Nanobody design against a DUF4160 domain

A lysine projects from a helix of the target, a DUF4160 domain-containing protein from Bacteroidota, at a site that also spans strand and loop residues. Every structure and binding outcome here is a computed prediction, and none comes from measurement.

Target sequence: MPTILIINGYRFYFYSADKNEPAHVHVEKGNGDAKIWLEPIIKPKYFNNYKAKEKKEIVEIVSKNYQLLIDKWYEFFRK

Starting nanobody: QVQLVESGGGVVQAGGSLRLSCAASGSVDLIHAMAWYRQAPGNVRRLVAAIFVSDGGLNYEDSVRGRFTISRDNAENTVSLQMNSLKPEDTAIYYCNVLLYDEETYVIVHSWGQGTQVTVSS

Numbering is sequential along each chain, with no antibody scheme. Each trial alters the binder and is compared with the incumbent, the best design so far.

Problem 1. The binder's His32, in CDR1, lies against target Glu60 and hydrogen-bonds to Ser63. What does arginine in place of His32 do?

Solution. It is predicted to weaken binding greatly. Arginine forms a salt bridge with Glu60 but loses the Ser63 bond and approaches the target's positive Lys56. Binder Asn59 also loses its backbone bond to target Lys64. These costs probably outweigh the new bridge.

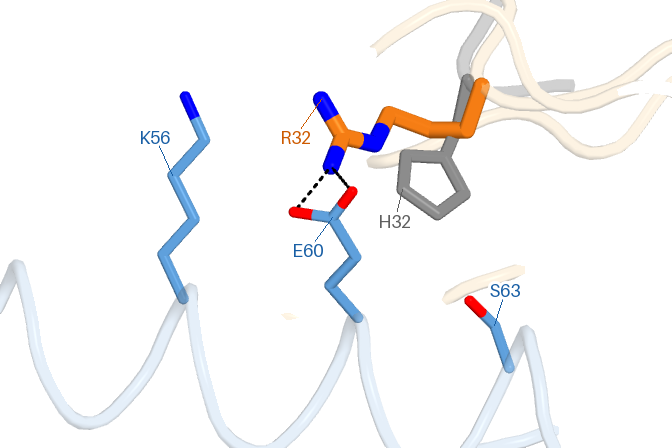
Arginine in place of His32 near target Lys56, Glu60 and Ser63, with the old side chain gray, the new orange and target residues blue. Throughout, dashed lines are the polar contacts of just the one model drawn; the description keeps to bonds found in a majority of the models.

Problem 2. Gly57 in CDR2 has no lasting target contact, and Leu99 in CDR3 grazes target Ser63. What follows from aspartate in place of Gly57 and methionine in place of Leu99?

Solution. Predicted affinity increases, and both are carried forward. Asp57 rests on target Lys64 and pairs with its charge, while Met99 makes no consistent contact. Framework Arg46 gains contact with target Gln67 and a salt bridge with Asp71. Neither replacement can be credited separately.

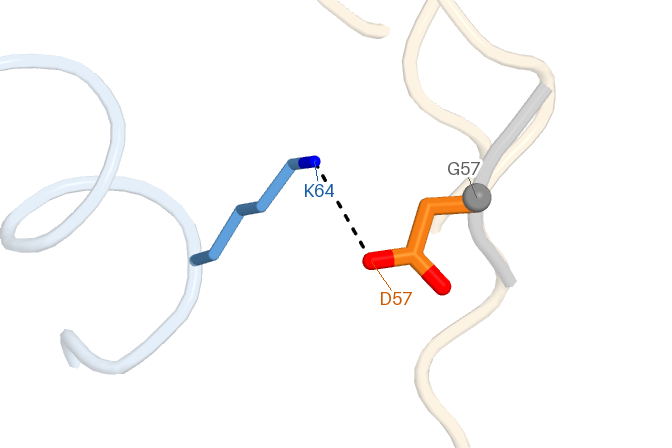
Aspartate in place of Gly57, beside target Lys64.

Problem 3. Val109 in CDR3 touches the target's loop residue Ile41. How does glutamate in place of Val109 fare?

Solution. It is predicted to improve binding and joins the incumbent. Glutamate still touches Ile41, while binder Ser54 loses its hydrogen bond to target Glu60. The contacts do not explain the gain.

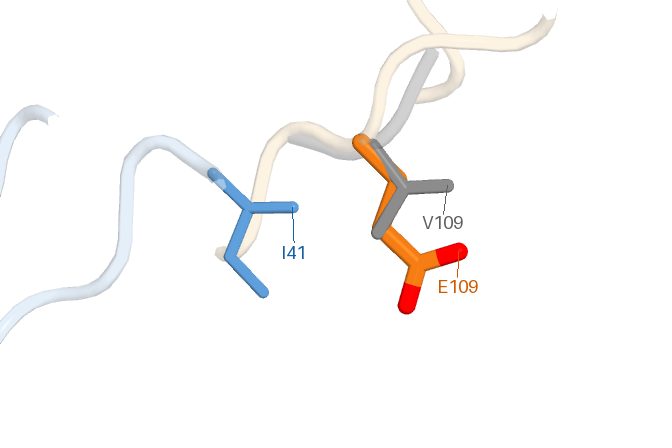
Glutamate in place of Val109, beside target Ile41.

Problem 4. Tyr106 in CDR3 sits against target Pro44, Phe47, Lys55 and Lys56. What about phenylalanine in place of Tyr106?

Solution. It scores about level with the incumbent, which stays. The ring trades Pro44 for Ala52 and keeps its other partners, suggesting that the hydroxyl contributes little.

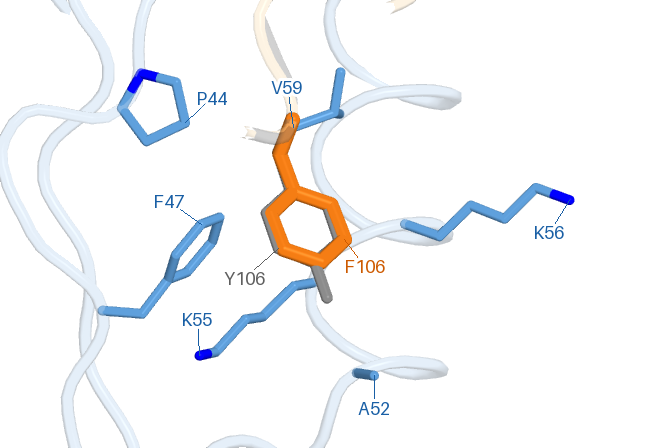
Phenylalanine in place of Tyr106, near target Pro44, Phe47, Ala52, Lys55 and Lys56.

Problem 5. Phe52 in CDR2 lies across target Ser63 and Lys64. What does aspartate in place of Phe52 do?

Solution. Predicted affinity decreases sharply, and no reliable bound structure emerges. A short, charged side chain probably cannot replace the ring's broad packing surface, even beside a lysine.

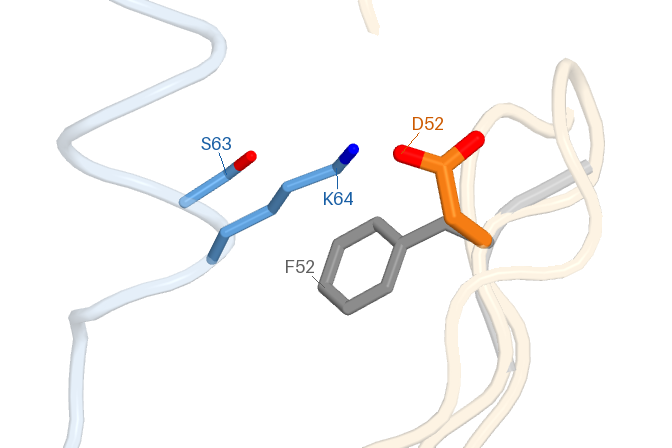
Aspartate in place of Phe52, laid onto the earlier pose near target Ser63 and Lys64.

Problem 6. With Phe52 again resting on target Ser63 and Lys64, how does leucine in place of Phe52 compare?

Solution. It scores far below the incumbent. Leucine holds no persistent contact, binder Asp55 loses its salt bridge with Lys64, and binder Tyr106 leaves target Lys56. Hydrophobicity alone seems insufficient without the ring's reach and flat shape.

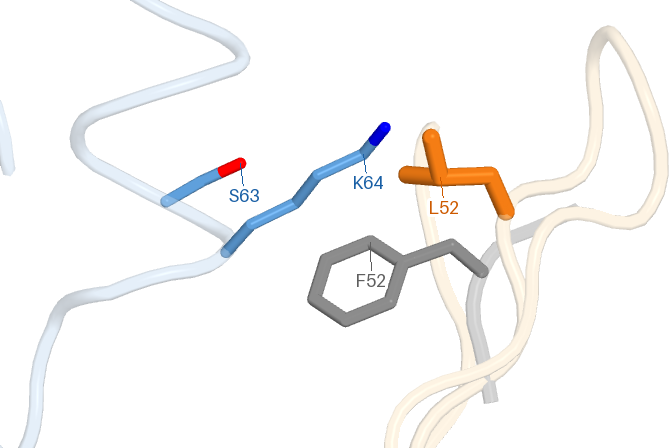
Leucine in place of Phe52, near target Ser63 and Lys64.

Problem 7. Asp55 in CDR2 forms a salt bridge with target Lys64, and Tyr106 covers target Pro44, Phe47, Lys55 and Lys56. What follows from leucine in place of Asp55 and isoleucine in place of Tyr106?

Solution. The pair is predicted to impair binding severely, leaving no trustworthy pose. Leucine removes a charge, and isoleucine, branched near the backbone, may fit its patch poorly. Either or both could be responsible.

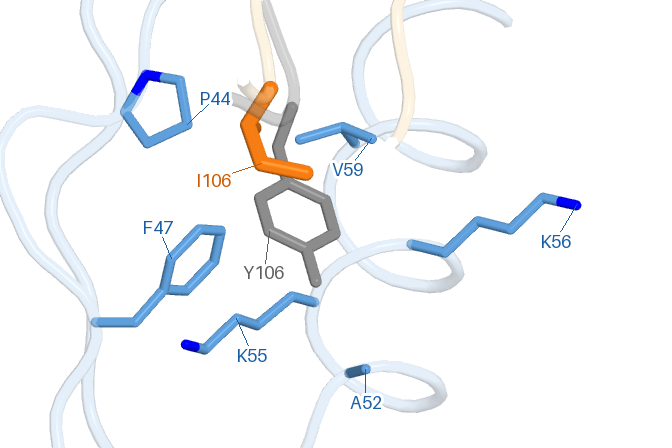
Isoleucine in place of Tyr106, laid onto the earlier pose near target Pro44, Phe47, Lys55 and Lys56.

Problem 8. Val28 in CDR1 has no regular target contact, and His110 in CDR3 only brushes target Pro40 and Tyr66. What do threonine in place of Val28 and phenylalanine in place of His110 do?

Solution. They are predicted to strengthen binding, and both enter the incumbent. Phe110 settles against target Ile42 and Tyr66, Thr28 makes no lasting contact, and binder Val107 leaves target Ile41. The new hydrophobic packing is a plausible cause, though neither replacement is tested alone.

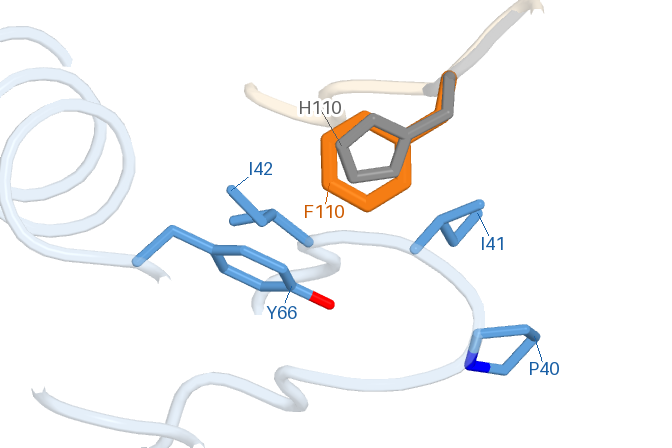
Phenylalanine in place of His110, near target Pro40, Ile41, Ile42 and Tyr66.

Problem 9. Asp57 touches and pairs with target Lys64, while Tyr106 covers target Pro44, Phe47, Lys55 and Lys56. What about tyrosine in place of Asp57 with phenylalanine in place of Tyr106?

Solution. Predicted affinity is essentially unchanged, and neither is kept. Tyr57 touches Lys64 without a salt bridge, and Phe106 again trades Pro44 for Ala52. Binder Phe110 gains target Pro40 and Ile41, while binder Tyr101 loses Lys56. The bridge from position 57 appears dispensable.

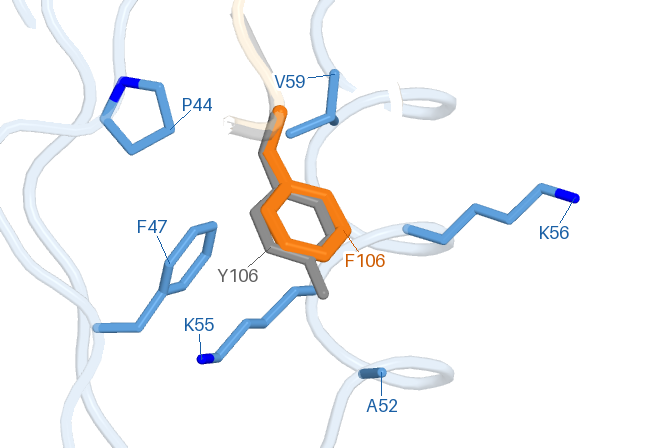
Phenylalanine in place of Tyr106, near target Phe47, Ala52, Lys55 and Lys56.

Problem 10. In CDR3, Tyr101 rests on target Lys56 and Val59, and Phe110 on target Ile42 and Tyr66. How do aspartate in place of Tyr101 and tyrosine in place of Phe110 fare?

Solution. The variant scores far below the incumbent, with no dependable pose. Both replacements bring polar groups to largely nonpolar contacts, and one removes a ring. Either could be the cause.

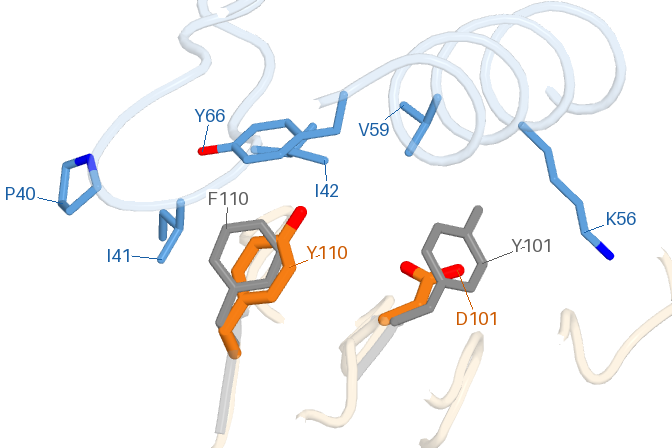
Aspartate in place of Tyr101 and tyrosine in place of Phe110, laid onto the earlier pose near target Ile42, Lys56, Val59 and Tyr66.

Problem 11. Met99 now touches target Ser63. Ile108 in CDR3 packs against target Ile42 and Val59, with a backbone-to-backbone hydrogen bond to Ile42. What follows from glutamine in place of Met99 and lysine in place of Ile108?

Solution. Together they are predicted to weaken binding greatly. Both new residues hydrogen-bond to Ser63, while binder His32 loses its own bond there. Lys108 keeps its hold on Ile42 but leaves Val59. Placing a charge in this hydrophobic spot may be costly, although glutamine could share the blame.

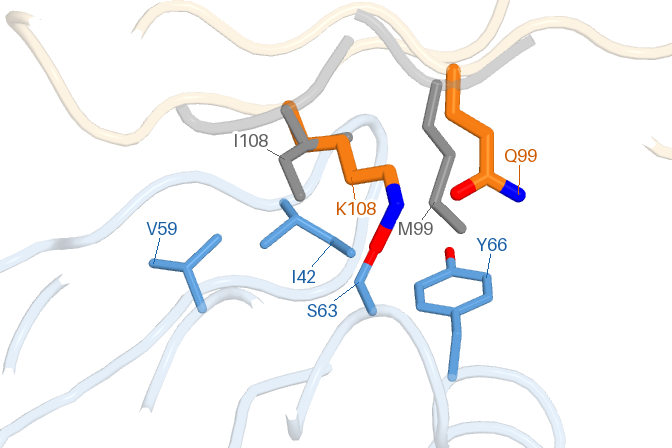
Glutamine in place of Met99 and lysine in place of Ile108, near target Ile42, Val59 and Ser63.

Problem 12. Phe52 covers target Ser63 and Lys64, and Tyr101 covers target Lys56 and Val59. What do asparagine in place of Phe52 and isoleucine in place of Tyr101 do?

Solution. Predicted affinity decreases steeply. Asn52 retains only Lys64, Ile101 merely skims Val59, and framework Leu47 loses a backbone hydrogen bond to target Gln67. Gains elsewhere, including a salt bridge from binder Glu103 to Lys56, apparently cannot offset the missing rings.

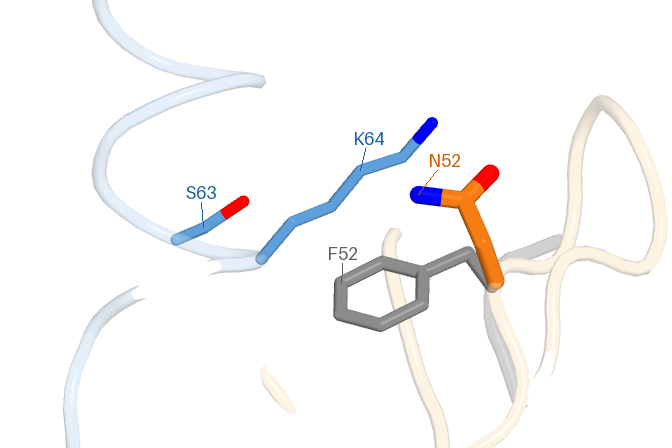
Asparagine in place of Phe52, near target Ser63 and Lys64.

Problem 13. Asp55 pairs with target Lys64 but also lies near the target's like-charged Glu60. How does glutamate in place of Asp55 compare?

Solution. It scores about the same, so the incumbent stays. Glutamate has no stable target contact. Losing an attraction and a repulsion together may roughly cancel.

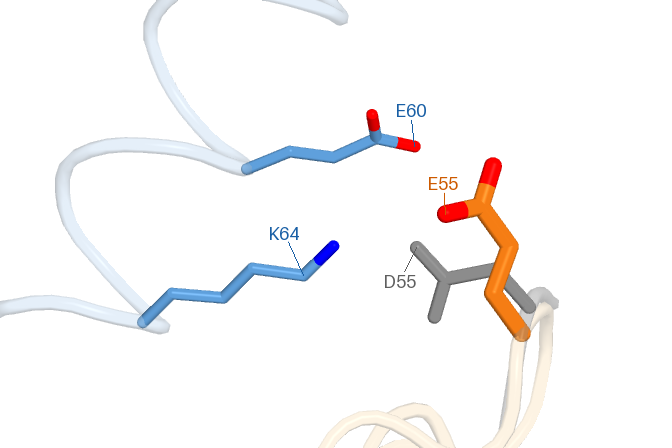
Glutamate in place of Asp55, near target Glu60 and Lys64.

Problem 14. Asp57 rests on target Lys64 and forms a salt bridge with it. What about glutamate in place of Asp57?

Solution. Predicted binding holds steady, and aspartate remains. Glutamate keeps both interactions, and binder Val107 regains target Ile41. The flexible lysine can probably accommodate either length.

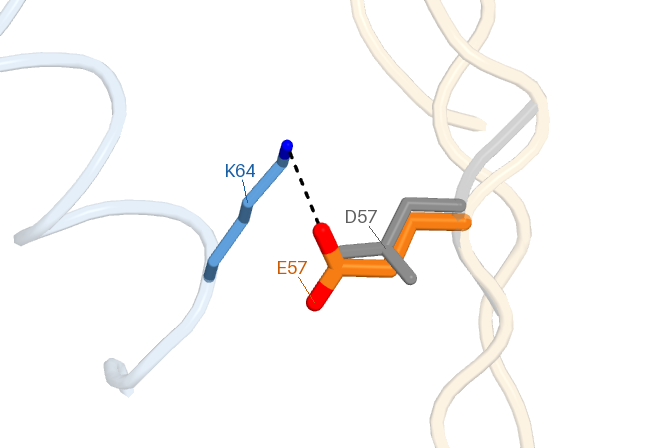
Glutamate in place of Asp57, beside target Lys64.

Problem 15. Tyr106 lies on target Pro44, Phe47, Lys55 and Lys56. What does leucine in place of Tyr106 do?

Solution. It scores on a par with the incumbent and is not adopted. Leucine keeps the same partners, binder Glu103 pairs with Lys56, and binder Val107 and Phe110 gain target Ile41. This patch seems to accept nonpolar bulk without a ring.

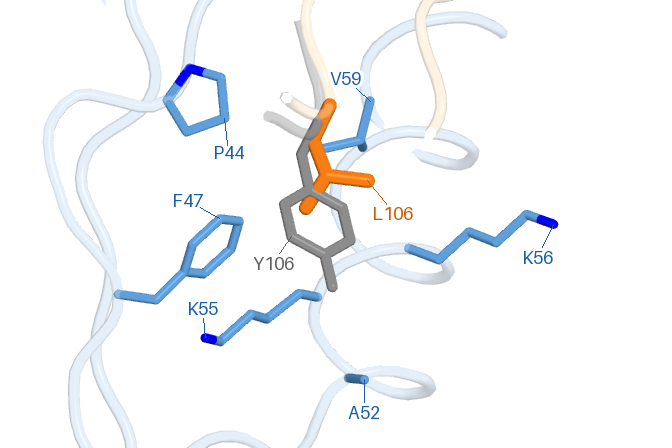
Leucine in place of Tyr106, near target Pro44, Phe47, Lys55 and Lys56.

Problem 16. Asp57 contacts target Lys64 through packing and charge. What follows from glycine in place of Asp57, restoring the starting residue?

Solution. Predicted affinity barely moves, and the incumbent stands. The Lys64 contacts vanish, while binder Ser54 regains its bond to target Glu60. Asp57 appears unnecessary in this design, which cautions against crediting its salt bridge for the gain in trial 2.

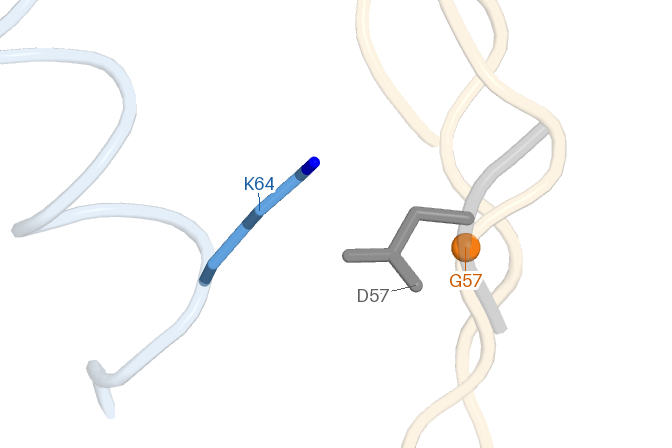
Glycine in place of Asp57, near target Lys64.

Problem 17. Phe52 lies on target Ser63 and Lys64, and Ser54 in CDR2 grazes target Glu60. How do leucine in place of Phe52 and asparagine in place of Ser54 fare?

Solution. They are predicted to impair binding heavily. Leu52 touches only Lys64, and Asn54 has no steady partner. Binder Asn59 loses its bond to Lys64 and binder Tyr101 leaves target Lys56, despite new packing by binder Met99 and Phe110. Leucine alone was similarly costly in trial 6, making it the likelier cause.

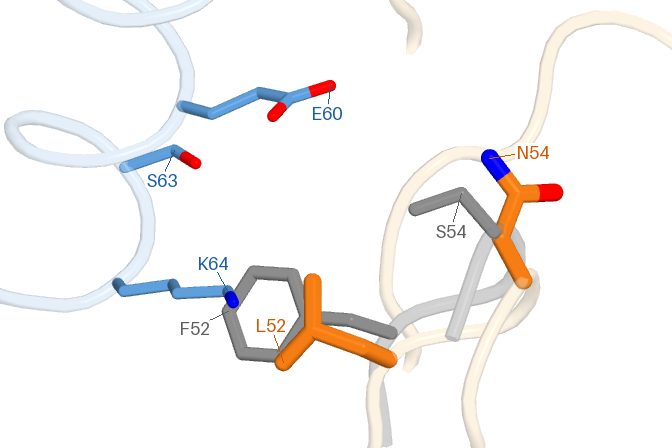
Leucine in place of Phe52 and asparagine in place of Ser54, near target Glu60, Ser63 and Lys64.

Problem 18. Val107 in CDR3 touches target Lys43, and Phe110 packs against target Ile42 and Tyr66. What do threonine in place of Val107 and valine in place of Phe110 do?

Solution. The variant scores below the incumbent. Thr107 keeps Lys43 and adds target Ile41, but Val110 loses its partners. Other contacts shift, with binder Leu47 no longer packing against target Gln67 and binder Glu109 leaving Ile41. Valine may be too short, though threonine's effect is not separated.

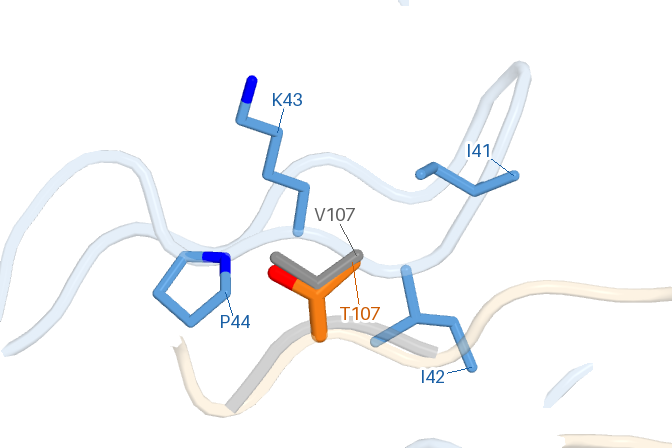
Threonine in place of Val107, near target Ile41, Ile42, Lys43 and Pro44.

The best design is the incumbent from trial 8, which carries Thr28, Asp57, Met99, Glu109 and Phe110. It scores far above the starting nanobody, and its interface is predicted with confidence.

Final nanobody: QVQLVESGGGVVQAGGSLRLSCAASGSTDLIHAMAWYRQAPGNVRRLVAAIFVSDGDLNYEDSVRGRFTISRDNAENTVSLQMNSLKPEDTAIYYCNVMLYDEETYVIEFSWGQGTQVTVSS

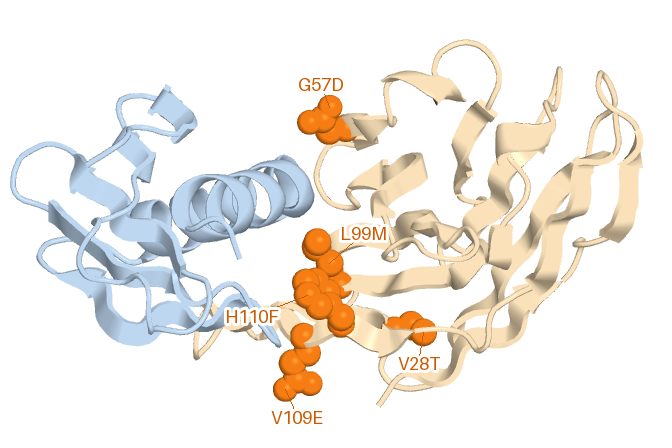
The final complex, with the target pale blue, the binder pale orange and side chains that differ from the start as orange spheres.

The predictions favor a binder that covers this target's helix and neighboring strand with well-fitted nonpolar side chains. The clearest preference is phenylalanine at binder position 52, across target Ser63 and Lys64, with histidine preferred to arginine at position 32. Trials with paired replacements more tentatively support binder Tyr101 over target Lys56 and Val59, Ile108 against Ile42 and Val59, and Phe110 against Ile42 and Tyr66. Binder position 106 accepts tyrosine, phenylalanine or leucine, glutamate is favored over valine at 109, and position 57 is permissive. The predictions argue against shrinking the ring at 52 or trading fitted packing for charge, even where a salt bridge looks available.